# Mutating a minibinder against a thioesterase domain-containing protein

The binder covered an extended, proline-bearing loop on the target, a thioesterase domain-containing protein from Alphaproteobacteria. All structures here were computed, and all outcomes were predictions from the modelled interface rather than measurements.

Target sequence: MDNKKTNTDFLDNGYSIPYPEDPFEMNSGPFYVGEGNNGETIVSLEVTRTQCNSGLVAHGGLLMTLADLAVCHEAIKNLENVRALTVSLTANFLKPADEGTLLKAFPKINHRTKRTAFMEAYILADEEKVFTCTSVIRLISSA

Starting binder, 65 residues: PRFRFMYKGFHLLGDIDDSGNTVVLVENKGKYLSADDEAKVKENAVTVAASLGREAKTVTIEYAQ

A model of the two together, with the target as the first chain:
């Protein structure tokens, strides 16, 4: 039961590749967007060897990319014709995450104006928090 | 195999068979993609299939009712 939990969670919650046109996200990921059991946004992937640093733990750049995707997606997912542009992202790397670990990023809107979203996120490696951030996202109309 | 992706607020479900025949179901009922956007969805389906080690030889778009 437990060793099938990740596959069941993806299948049951309809996880999707959110921006297949993004060459950096496709090359560094892919990353999968879905919903948790309470409807919360989750952005997830399993860490592969090419996503690790020389110490064979998830690269800090991978975690930054995952977090940036998570906060940008959450900031705009319910808006029409709006693009997200990251103005700032400040991170703390709390613990390493090994190759093969399931990463889950949980973004949150702290405050949103017409032009700006103030975001935070954390990343769990399995059940342990390994990363936290705050971020400021500019909201740009696509018209 | 099946795969999921997004495009401009549309949720897309792709299904590619062993011959590379690919159907993409658009799950946003009542809304239709422009011809240009359909072309982009087909390009994206090819990219997603390639990330799964598959070559999409044909791509057909269908709309959920």
């Amino acid at each position: 039961m437990d060793n099938k939990k990740t596959n069941t969670d993806f299948l049951d919650n309809g996880y999707s590749i959110p921006y297949p046109e993004d060459p950096f996200e496709m090359n560094s990921g892919p990353f999968y967007v879905g919903e948790g059991n309470n409807g919360e946004t989750i952005v997830s992937l399993e860490v592969t060897r090419t996503q690790c640093n020389s110490g064979l733990v998830a690269h800090g750049g991978l975690l930054m990319t995952l977090a940036d995707l998570a906060v940008c997606h959450e900031a705009i997912k319910n808006l029409e014709n709006v693009r997200a542009l990251t103005v700032s992202l400040t991170a703390n790397f709390l613990k390493p995450a090994d190759e093969g670990t399931l990463l889950k990023a949980f973004p949150k809107i702290n405050h949103r104006t017409k032009r700006t979203a103030f975001m935070e996120a954390y990343i769990l490696a399995d059940e342990e928090k390994v990363f936290t951030c705050t971020s400021v996202i500019r909201l740009i109309s696509s018209a | 195999p099946r795969f999921r992706f997004m495009y401009k607020g549309f949720h897309l479900l792709g299904d590619i068979d062993d011959s590379g025949n690919t159907v993409v179901l658009v799950e946003n009922k009542g809304k239709y993609l422009s011809a240009d956007d359909e072309a982009k969805v087909k390009e994206n389906a090819v990219t997603v299939a390639a990330s799964l080690g598959r070559e999409a030889k044909t791509v057909t778009i269908e709309y959920a009712q």

The binder's first strand lay along this loop, with Arg4 and Met6 making backbone-to-backbone hydrogen bonds to target Ile17. Arg4 rested against target Gly14, Tyr15 and Ser16, and Met6 against target Ser16, Pro18, Val33 and His73. Between them, Phe5 covered target Ile17 and Pro20. From the binder's helix, Val48 met the same pair, while Asn44 touched Pro20. Each design was made from the best one so far, called the parent.

## Design 1

Phe5 to Tyr with Asn44 to Glu in the binder was predicted to strongly disfavor binding. Both original residues had touched target Pro20, and the variant could not be placed reliably. A hydroxyl on a nonpolar patch or an acid near target Glu21 may have been costly, but the two were not separated.

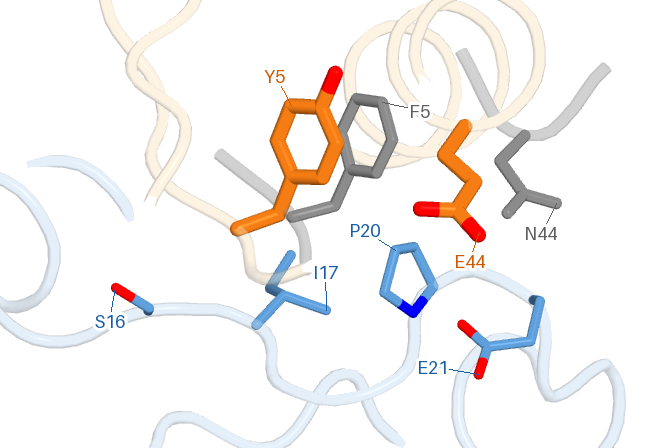
Phe5 to Tyr and Asn44 to Glu, with old side chains gray, new ones orange, and target Ser16, Ile17, Pro20 and Glu21 blue. Throughout, dashed lines are the polar contacts of just the one model drawn; the text counts only contacts that most of the models share.

## Design 2

Scored Arg4 to Trp with Phe5 to Val. Predicted verdict: a large loss. These strand neighbours had spanned the target loop from Gly14 to Pro20, and no dependable binding mode remained. Either the bulky, uncharged indole or the much smaller valine could have spoiled the fit.

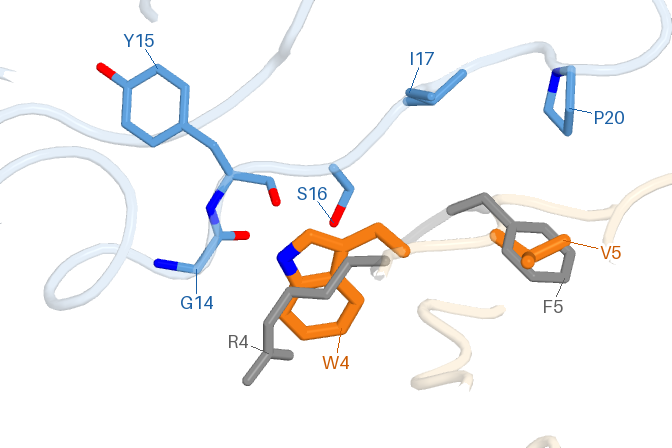
Arg4 to Trp and Phe5 to Val, overlaid on the parent's pose by target Gly14, Tyr15, Ser16, Ile17 and Pro20.

## Design 3

Judged against the parent, the variant with Arg4 to Leu and Met6 to Phe had a far looser predicted hold. Both positions had paired with the backbone of target Ile17, and the binder's placement became uncertain. Such bonds need no particular side chain, but branching or a rigid ring might have hindered the strand's approach.

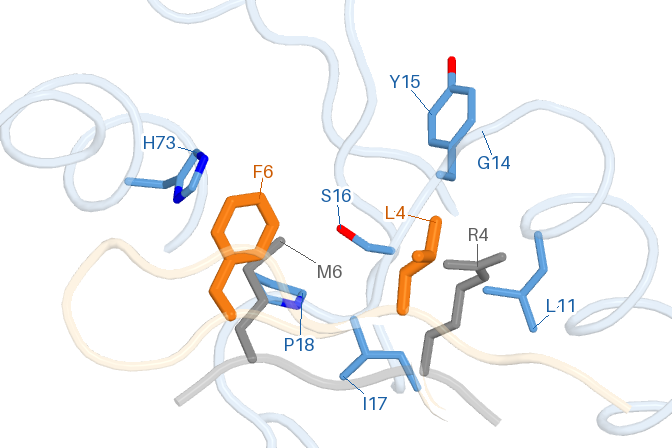
Arg4 to Leu and Met6 to Phe, with target Leu11, Gly14 through Pro18, and His73.

## Design 4

Scoring of Asn44 to Tyr with Val48 to Ile placed the design about level with the parent in predicted binding. On the helix, Tyr44 kept target Pro20 and added Glu21, while Ile48 kept target Ile17 but lost Pro20. The changes may have offset each other, and neither was kept.

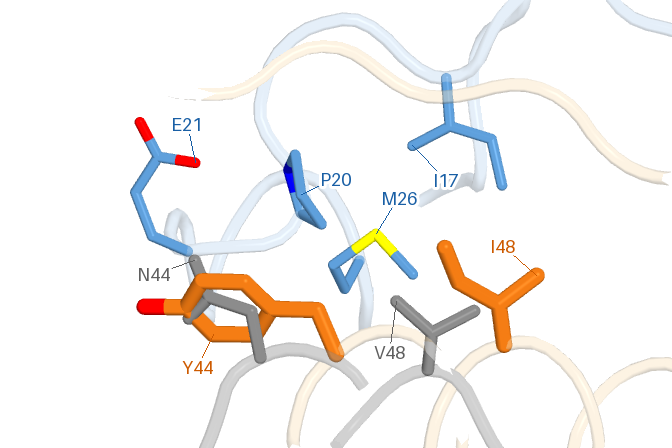
Asn44 to Tyr and Val48 to Ile, beside target Ile17, Pro20, Glu21 and Met26.

## Design 5

Phe5 to His with Ser51 to Arg was computed to weigh heavily against binding. Phe5 had covered target Ile17 and Pro20, whereas helix residue Ser51 only grazed target Ile17 and Met26. No convincing complex emerged. The more polar histidine ring may have suited this greasy surface poorly, though the arginine could also have contributed.

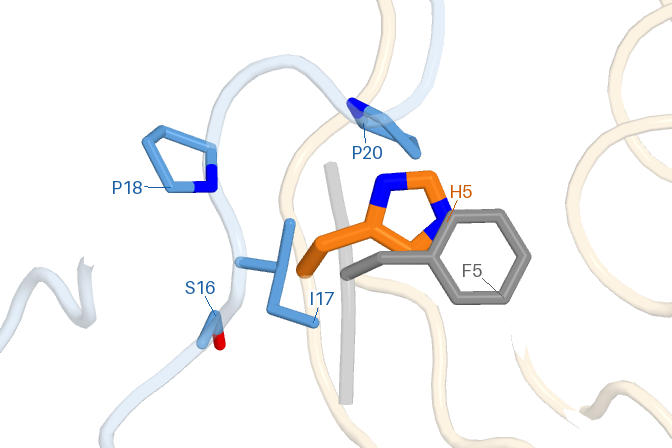
Phe5 to His, overlaid on the parent's pose by target Ser16, Ile17, Pro18 and Pro20.

## Design 6

Scored Phe5 to Ile alone. Predicted verdict: a loss. Without the ring over target Ile17 and Pro20, the binder had no well-defined position. Isoleucine is also hydrophobic, so shape probably mattered: a flat aromatic face can stack on proline as a branched chain cannot.

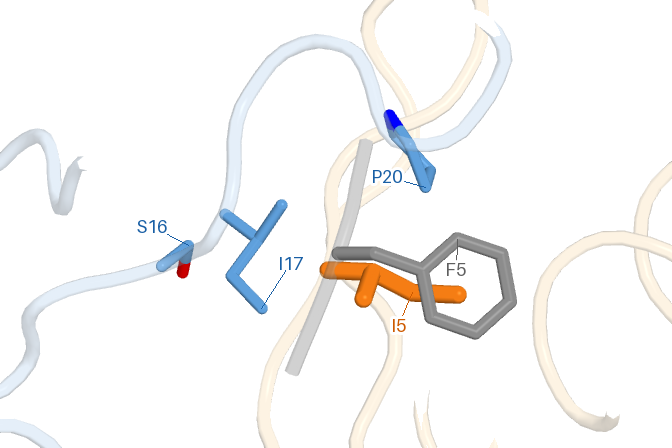
Phe5 to Ile, near target Ser16, Ile17 and Pro20.

## Design 7

Against the parent, Ser51 to Gln with Leu52 to Phe left the modelled hold neither firmer nor looser. Gln51 hydrogen-bonded to the backbone of target Met26 and leaned on Met26 and Pro30. Its helix neighbour Phe52 reached target Asn7 and Ile17, where leucine had made no lasting contact. Binder Met6 lost target His73, however, and the added contacts brought no net benefit. The parent stayed.

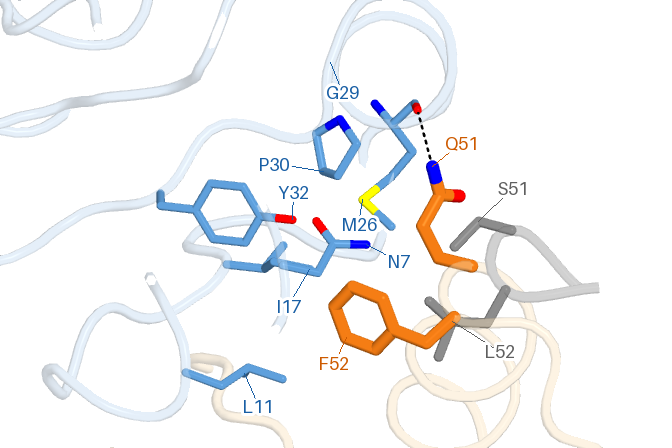
Ser51 to Gln and Leu52 to Phe, among target Asn7, Leu11, Ile17, Met26, Pro30 and Tyr32.

## Design 8

Scoring put Arg54 to Tyr roughly even with the parent in predicted binding. Neither side chain at this binder loop position engaged the target steadily, although binder Arg4 picked up target Leu11. The mutation was not adopted here.

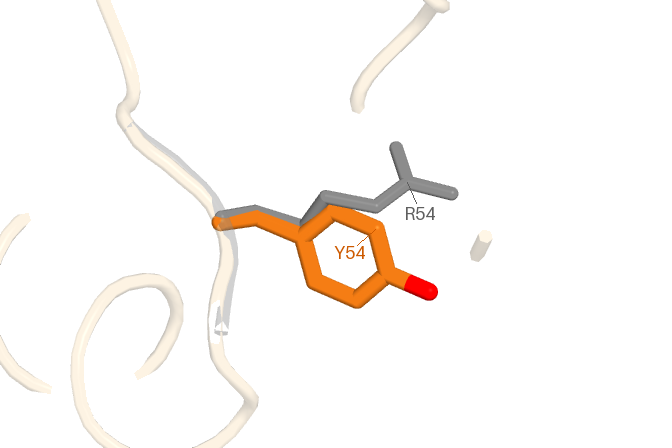
Arg54 to Tyr, with no target residue close enough to draw.

## Design 9

Arg4 to Asp, in the binder's first strand, sharply disfavored predicted binding. Arginine had lain along target Gly14, Tyr15 and Ser16, and this mutation alone left no trustworthy arrangement. Aspartate is both shorter and opposite in charge, so lost packing or repulsion from acidic residues such as target Asp12 could explain the result.

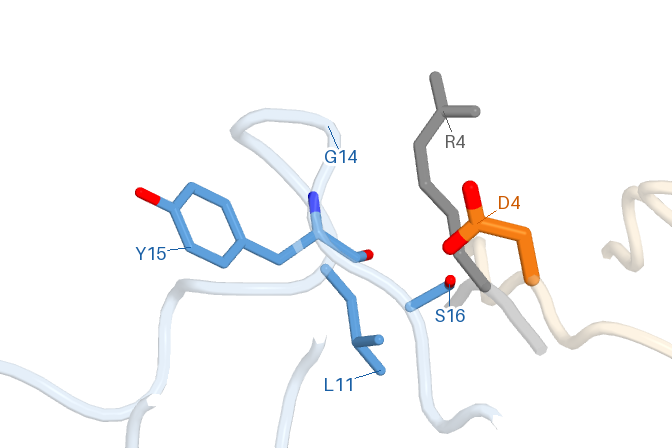
Arg4 to Asp, beside target Leu11, Gly14, Tyr15 and Ser16.

## Design 10

Scored Arg4 to Asp with Asn44 to Met. Computed verdict: a large loss. The old contacts with target Gly14 through Ser16 and Pro20 gave way to an unresolved interface. Aspartate had been enough to cause this by itself, and methionine on the helix did not rescue it.

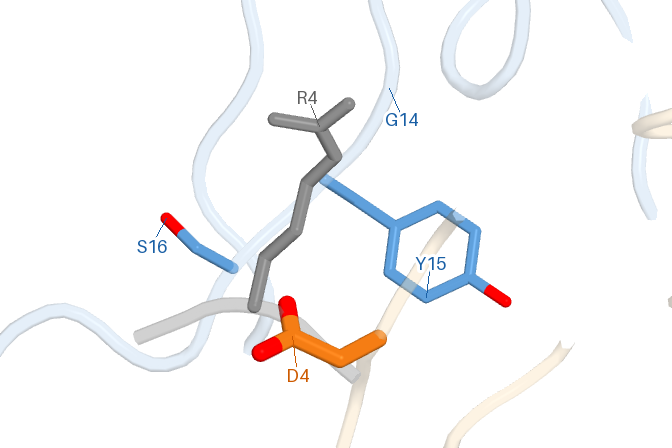
Arg4 to Asp, with target Gly14, Tyr15 and Ser16.

## Design 11

Compared with the parent, the Asn44 to Asp variant had much the same predicted grip. Aspartate, similar in size to asparagine, still touched target Pro20 but set a negative charge near target Glu21. Binder Met6 also lost target Val33. Both changes appeared tolerable, and the parent was retained.

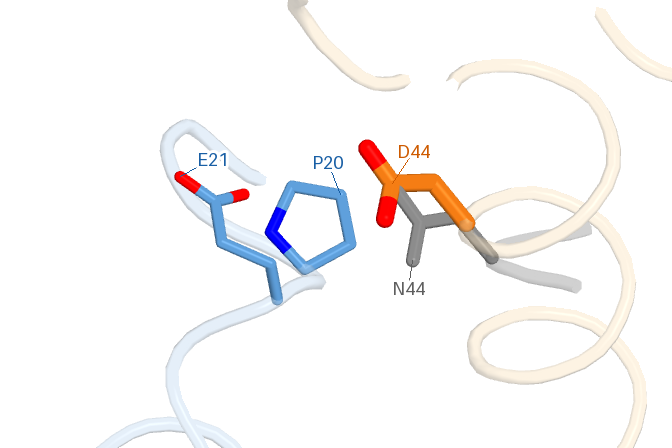
Asn44 to Asp, next to target Pro20 and Glu21.

## Design 12

Scoring of Arg4 to Ile with Asn44 to Arg placed predicted binding far below the parent's. The original residues had met opposite ends of the covered loop, and the variant found no credible fit. Losing Arg4 was the likelier cause, given design 9, although Arg44 was never tried alone.

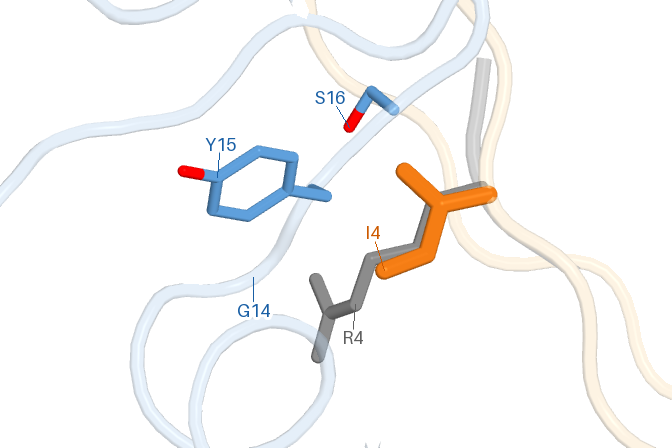
Arg4 to Ile, overlaid on the parent's pose by target Gly14, Tyr15 and Ser16.

## Design 13

Thr47 to Tyr, on the binder's helix, was predicted to disfavor binding. Threonine had brushed target Pro20 and Met26, whereas tyrosine lay against target Glu21. Binder Arg2 gained a salt bridge to target Asp12, and binder Met6 lost target Val33. These contacts did not clearly explain the decline.

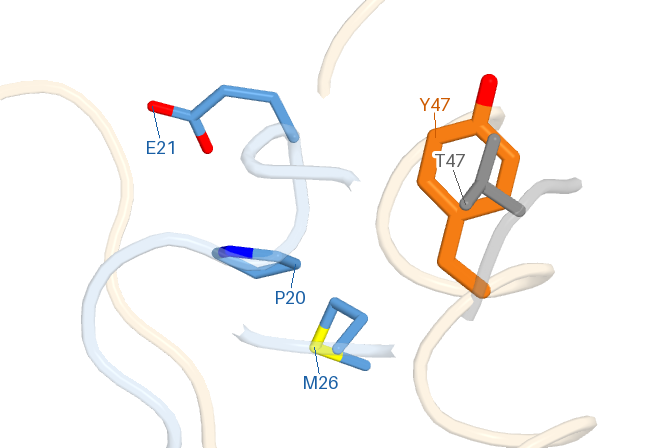
Thr47 to Tyr, near target Pro20, Glu21 and Met26.

## Design 14

Scored Leu52 to Phe with Arg54 to Tyr. Predicted verdict: a gain, making this the new parent. Neither old residue had held a steady contact. Now Phe52 nestled among target Asn7, Leu11, Ser16, Ile17 and Tyr32, while Tyr54 skimmed Leu11. The binder shifted, bringing Pro1 onto target Leu11 and Phe5 onto target Pro18. Binder Arg4 traded its packing against target Gly14 and Ser16, and its bond to Ile17, for a backbone hydrogen bond to Ser16.

The larger ring at position 52 plausibly bridged the target's loop and N-terminal helical region. Yet Phe52 had been neutral alongside Gln51, and Tyr54 neutral alone, so the benefit seemed to depend on context.

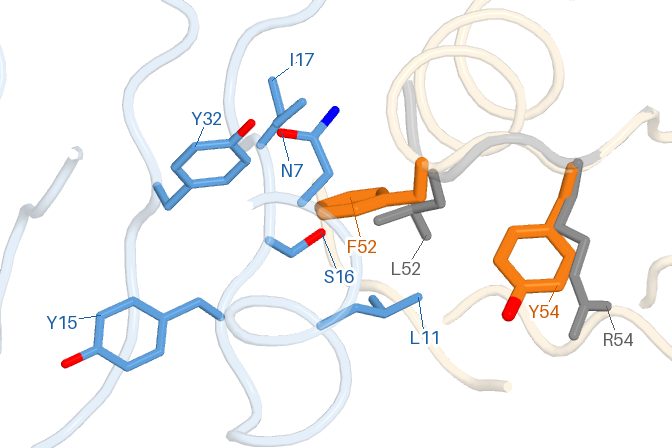
Leu52 to Phe and Arg54 to Tyr, with the old binder overlaid on the new pose by target Asn7, Leu11, Tyr15, Ser16, Ile17 and Tyr32.

## Design 15

Judged against the new parent, Arg4 to Asn with His11 to Ala gave a much looser predicted hold. Arg4 had bonded to target Ser16, and His11, on the second strand, to the backbone of target Lys77. The complex could no longer be modelled with confidence. Alanine has no hydrogen-bonding side chain and asparagine lacks arginine's reach and charge, so either could have been responsible.

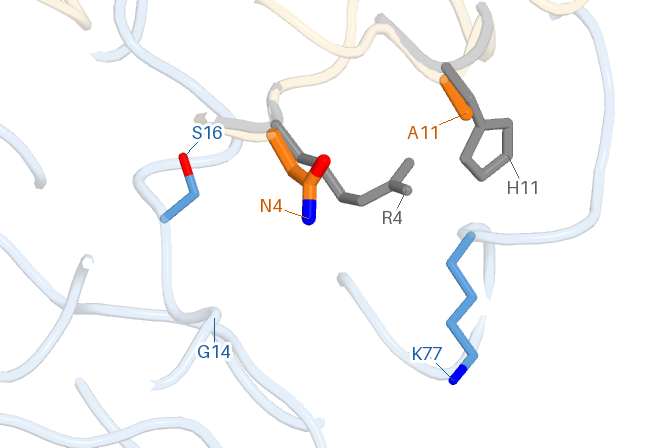
Arg4 to Asn and His11 to Ala, overlaid on the parent's pose by target Gly14, Ser16 and Lys77.

## Design 16

Scoring left Phe5 to Met with Thr47 to Leu far beneath the parent in expected binding. Phe5 had covered target Pro18 and Pro20, with Thr47 also on Pro20, and the variant's docking was indeterminate. This fitted a preference for a phenyl ring against the prolines, though the leucine's share was unknown.

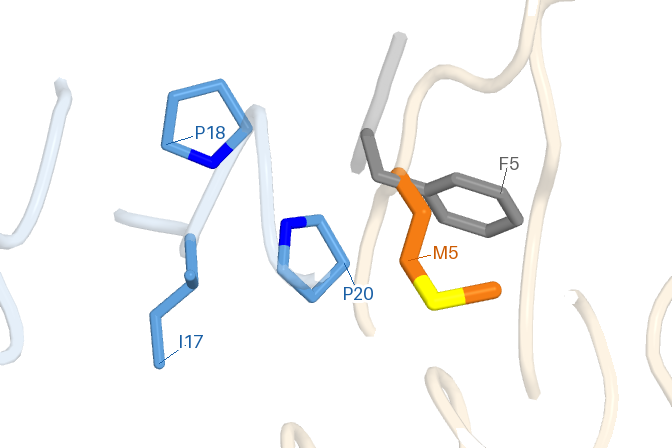
Phe5 to Met, beside target Ile17, Pro18 and Pro20.

## Design 17

Pro1 to Phe with Glu43 to Arg was predicted to favor binding, and both were carried forward. At the start of the first strand, proline had touched target Leu11, while phenylalanine lay against target Lys4 and Asn7. The binder shifted again, and its Arg2 gained a backbone hydrogen bond to target Asn7, contact with Leu11 and a salt bridge to Asp12. In exchange, binder Arg4 lost its bond to target Ser16, and target Pro18 lost both its contact with Phe5 and its backbone bond to Met6.

Closer engagement of the target's helical region probably helped. Binder helix position 43 made no steady contact before or after, but the charge reversal could have acted indirectly.

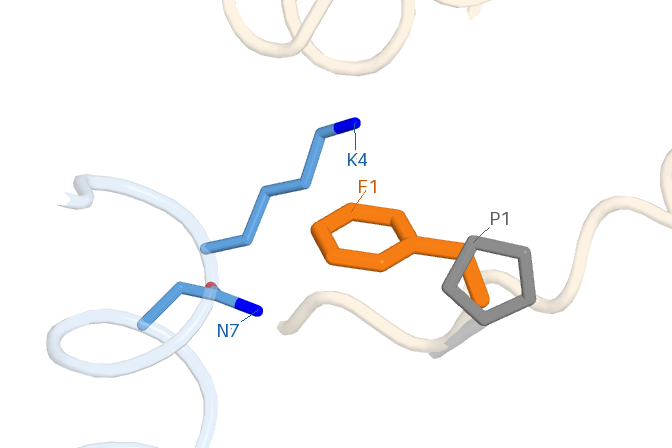
Pro1 to Phe, with the old binder overlaid on the new pose by target Lys4 and Asn7.

## Design 18

Scored Asn44 to Leu. Predicted verdict: a gain, and the mutation was kept. Leucine retained target Pro20 and added Glu21. Binder Arg4 gained a hydrogen bond to the backbone of target Leu11, while binder Met6, Val48 and Phe52 lost target His73, Pro20 and Lys4, respectively. A compact nonpolar chain may have suited the proline ring and glutamate's methylenes. Tyrosine had reached the same pair without benefit, though alongside Ile48 and in another parent.

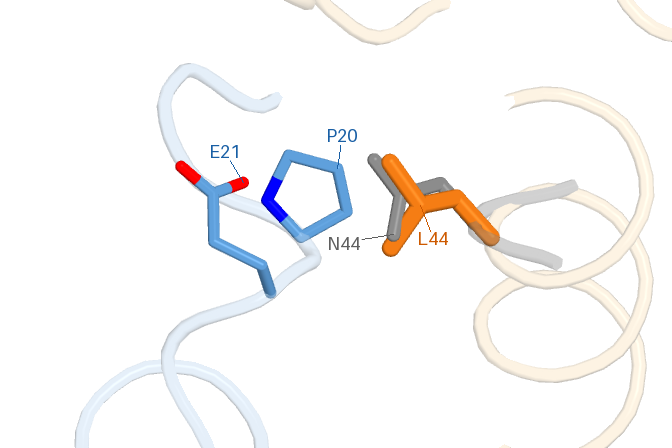
Asn44 to Leu, next to target Pro20 and Glu21.

## What the target wanted

Design 18 was the best overall, with a confidently modelled interface and far better predicted binding than the start. It carried Pro1 to Phe, Glu43 to Arg, Asn44 to Leu, Leu52 to Phe and Arg54 to Tyr.

Final binder: FRFRFMYKGFHLLGDIDDSGNTVVLVENKGKYLSADDEAKVKRLAVTVAASFGYEAKTVTIEYAQ

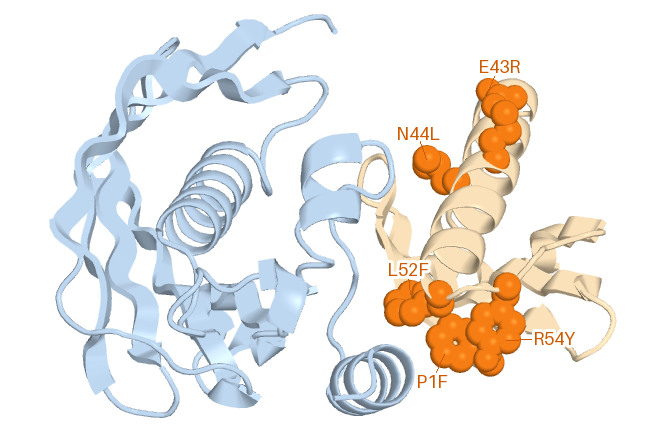
The whole final complex, with the target pale blue, the binder pale orange, and side chains that differ from the start as orange spheres.

The predictions favored a binder strand paired with target Ile17 through the backbones of Arg4 and Met6. They preferred long, positive arginine at position 4 and a phenyl ring at position 5, over target Ile17 and Pro20. On the binder's helix, leucine at 44 suited target Pro20 and Glu21.

They also favored extending onto the target's N-terminal helical region with aromatic residues, although these gains came only in pairs of mutations. Binder Phe1 finished against target Lys4 and Asn7, Phe52 against target Asn3, Asn7 and Ile17, and Tyr54 against target Lys4. Nearby, binder Arg2 formed a salt bridge with target Asp12, and binder Leu13 met target Leu11.

The main thing to avoid was replacing binder Arg4 or Phe5. Every design that did so was predicted to bind worse, though only Asp4 and Ile5 were tried alone. Tyrosine at binder position 47 was also disfavored, and extra contacts by themselves did not guarantee a better prediction.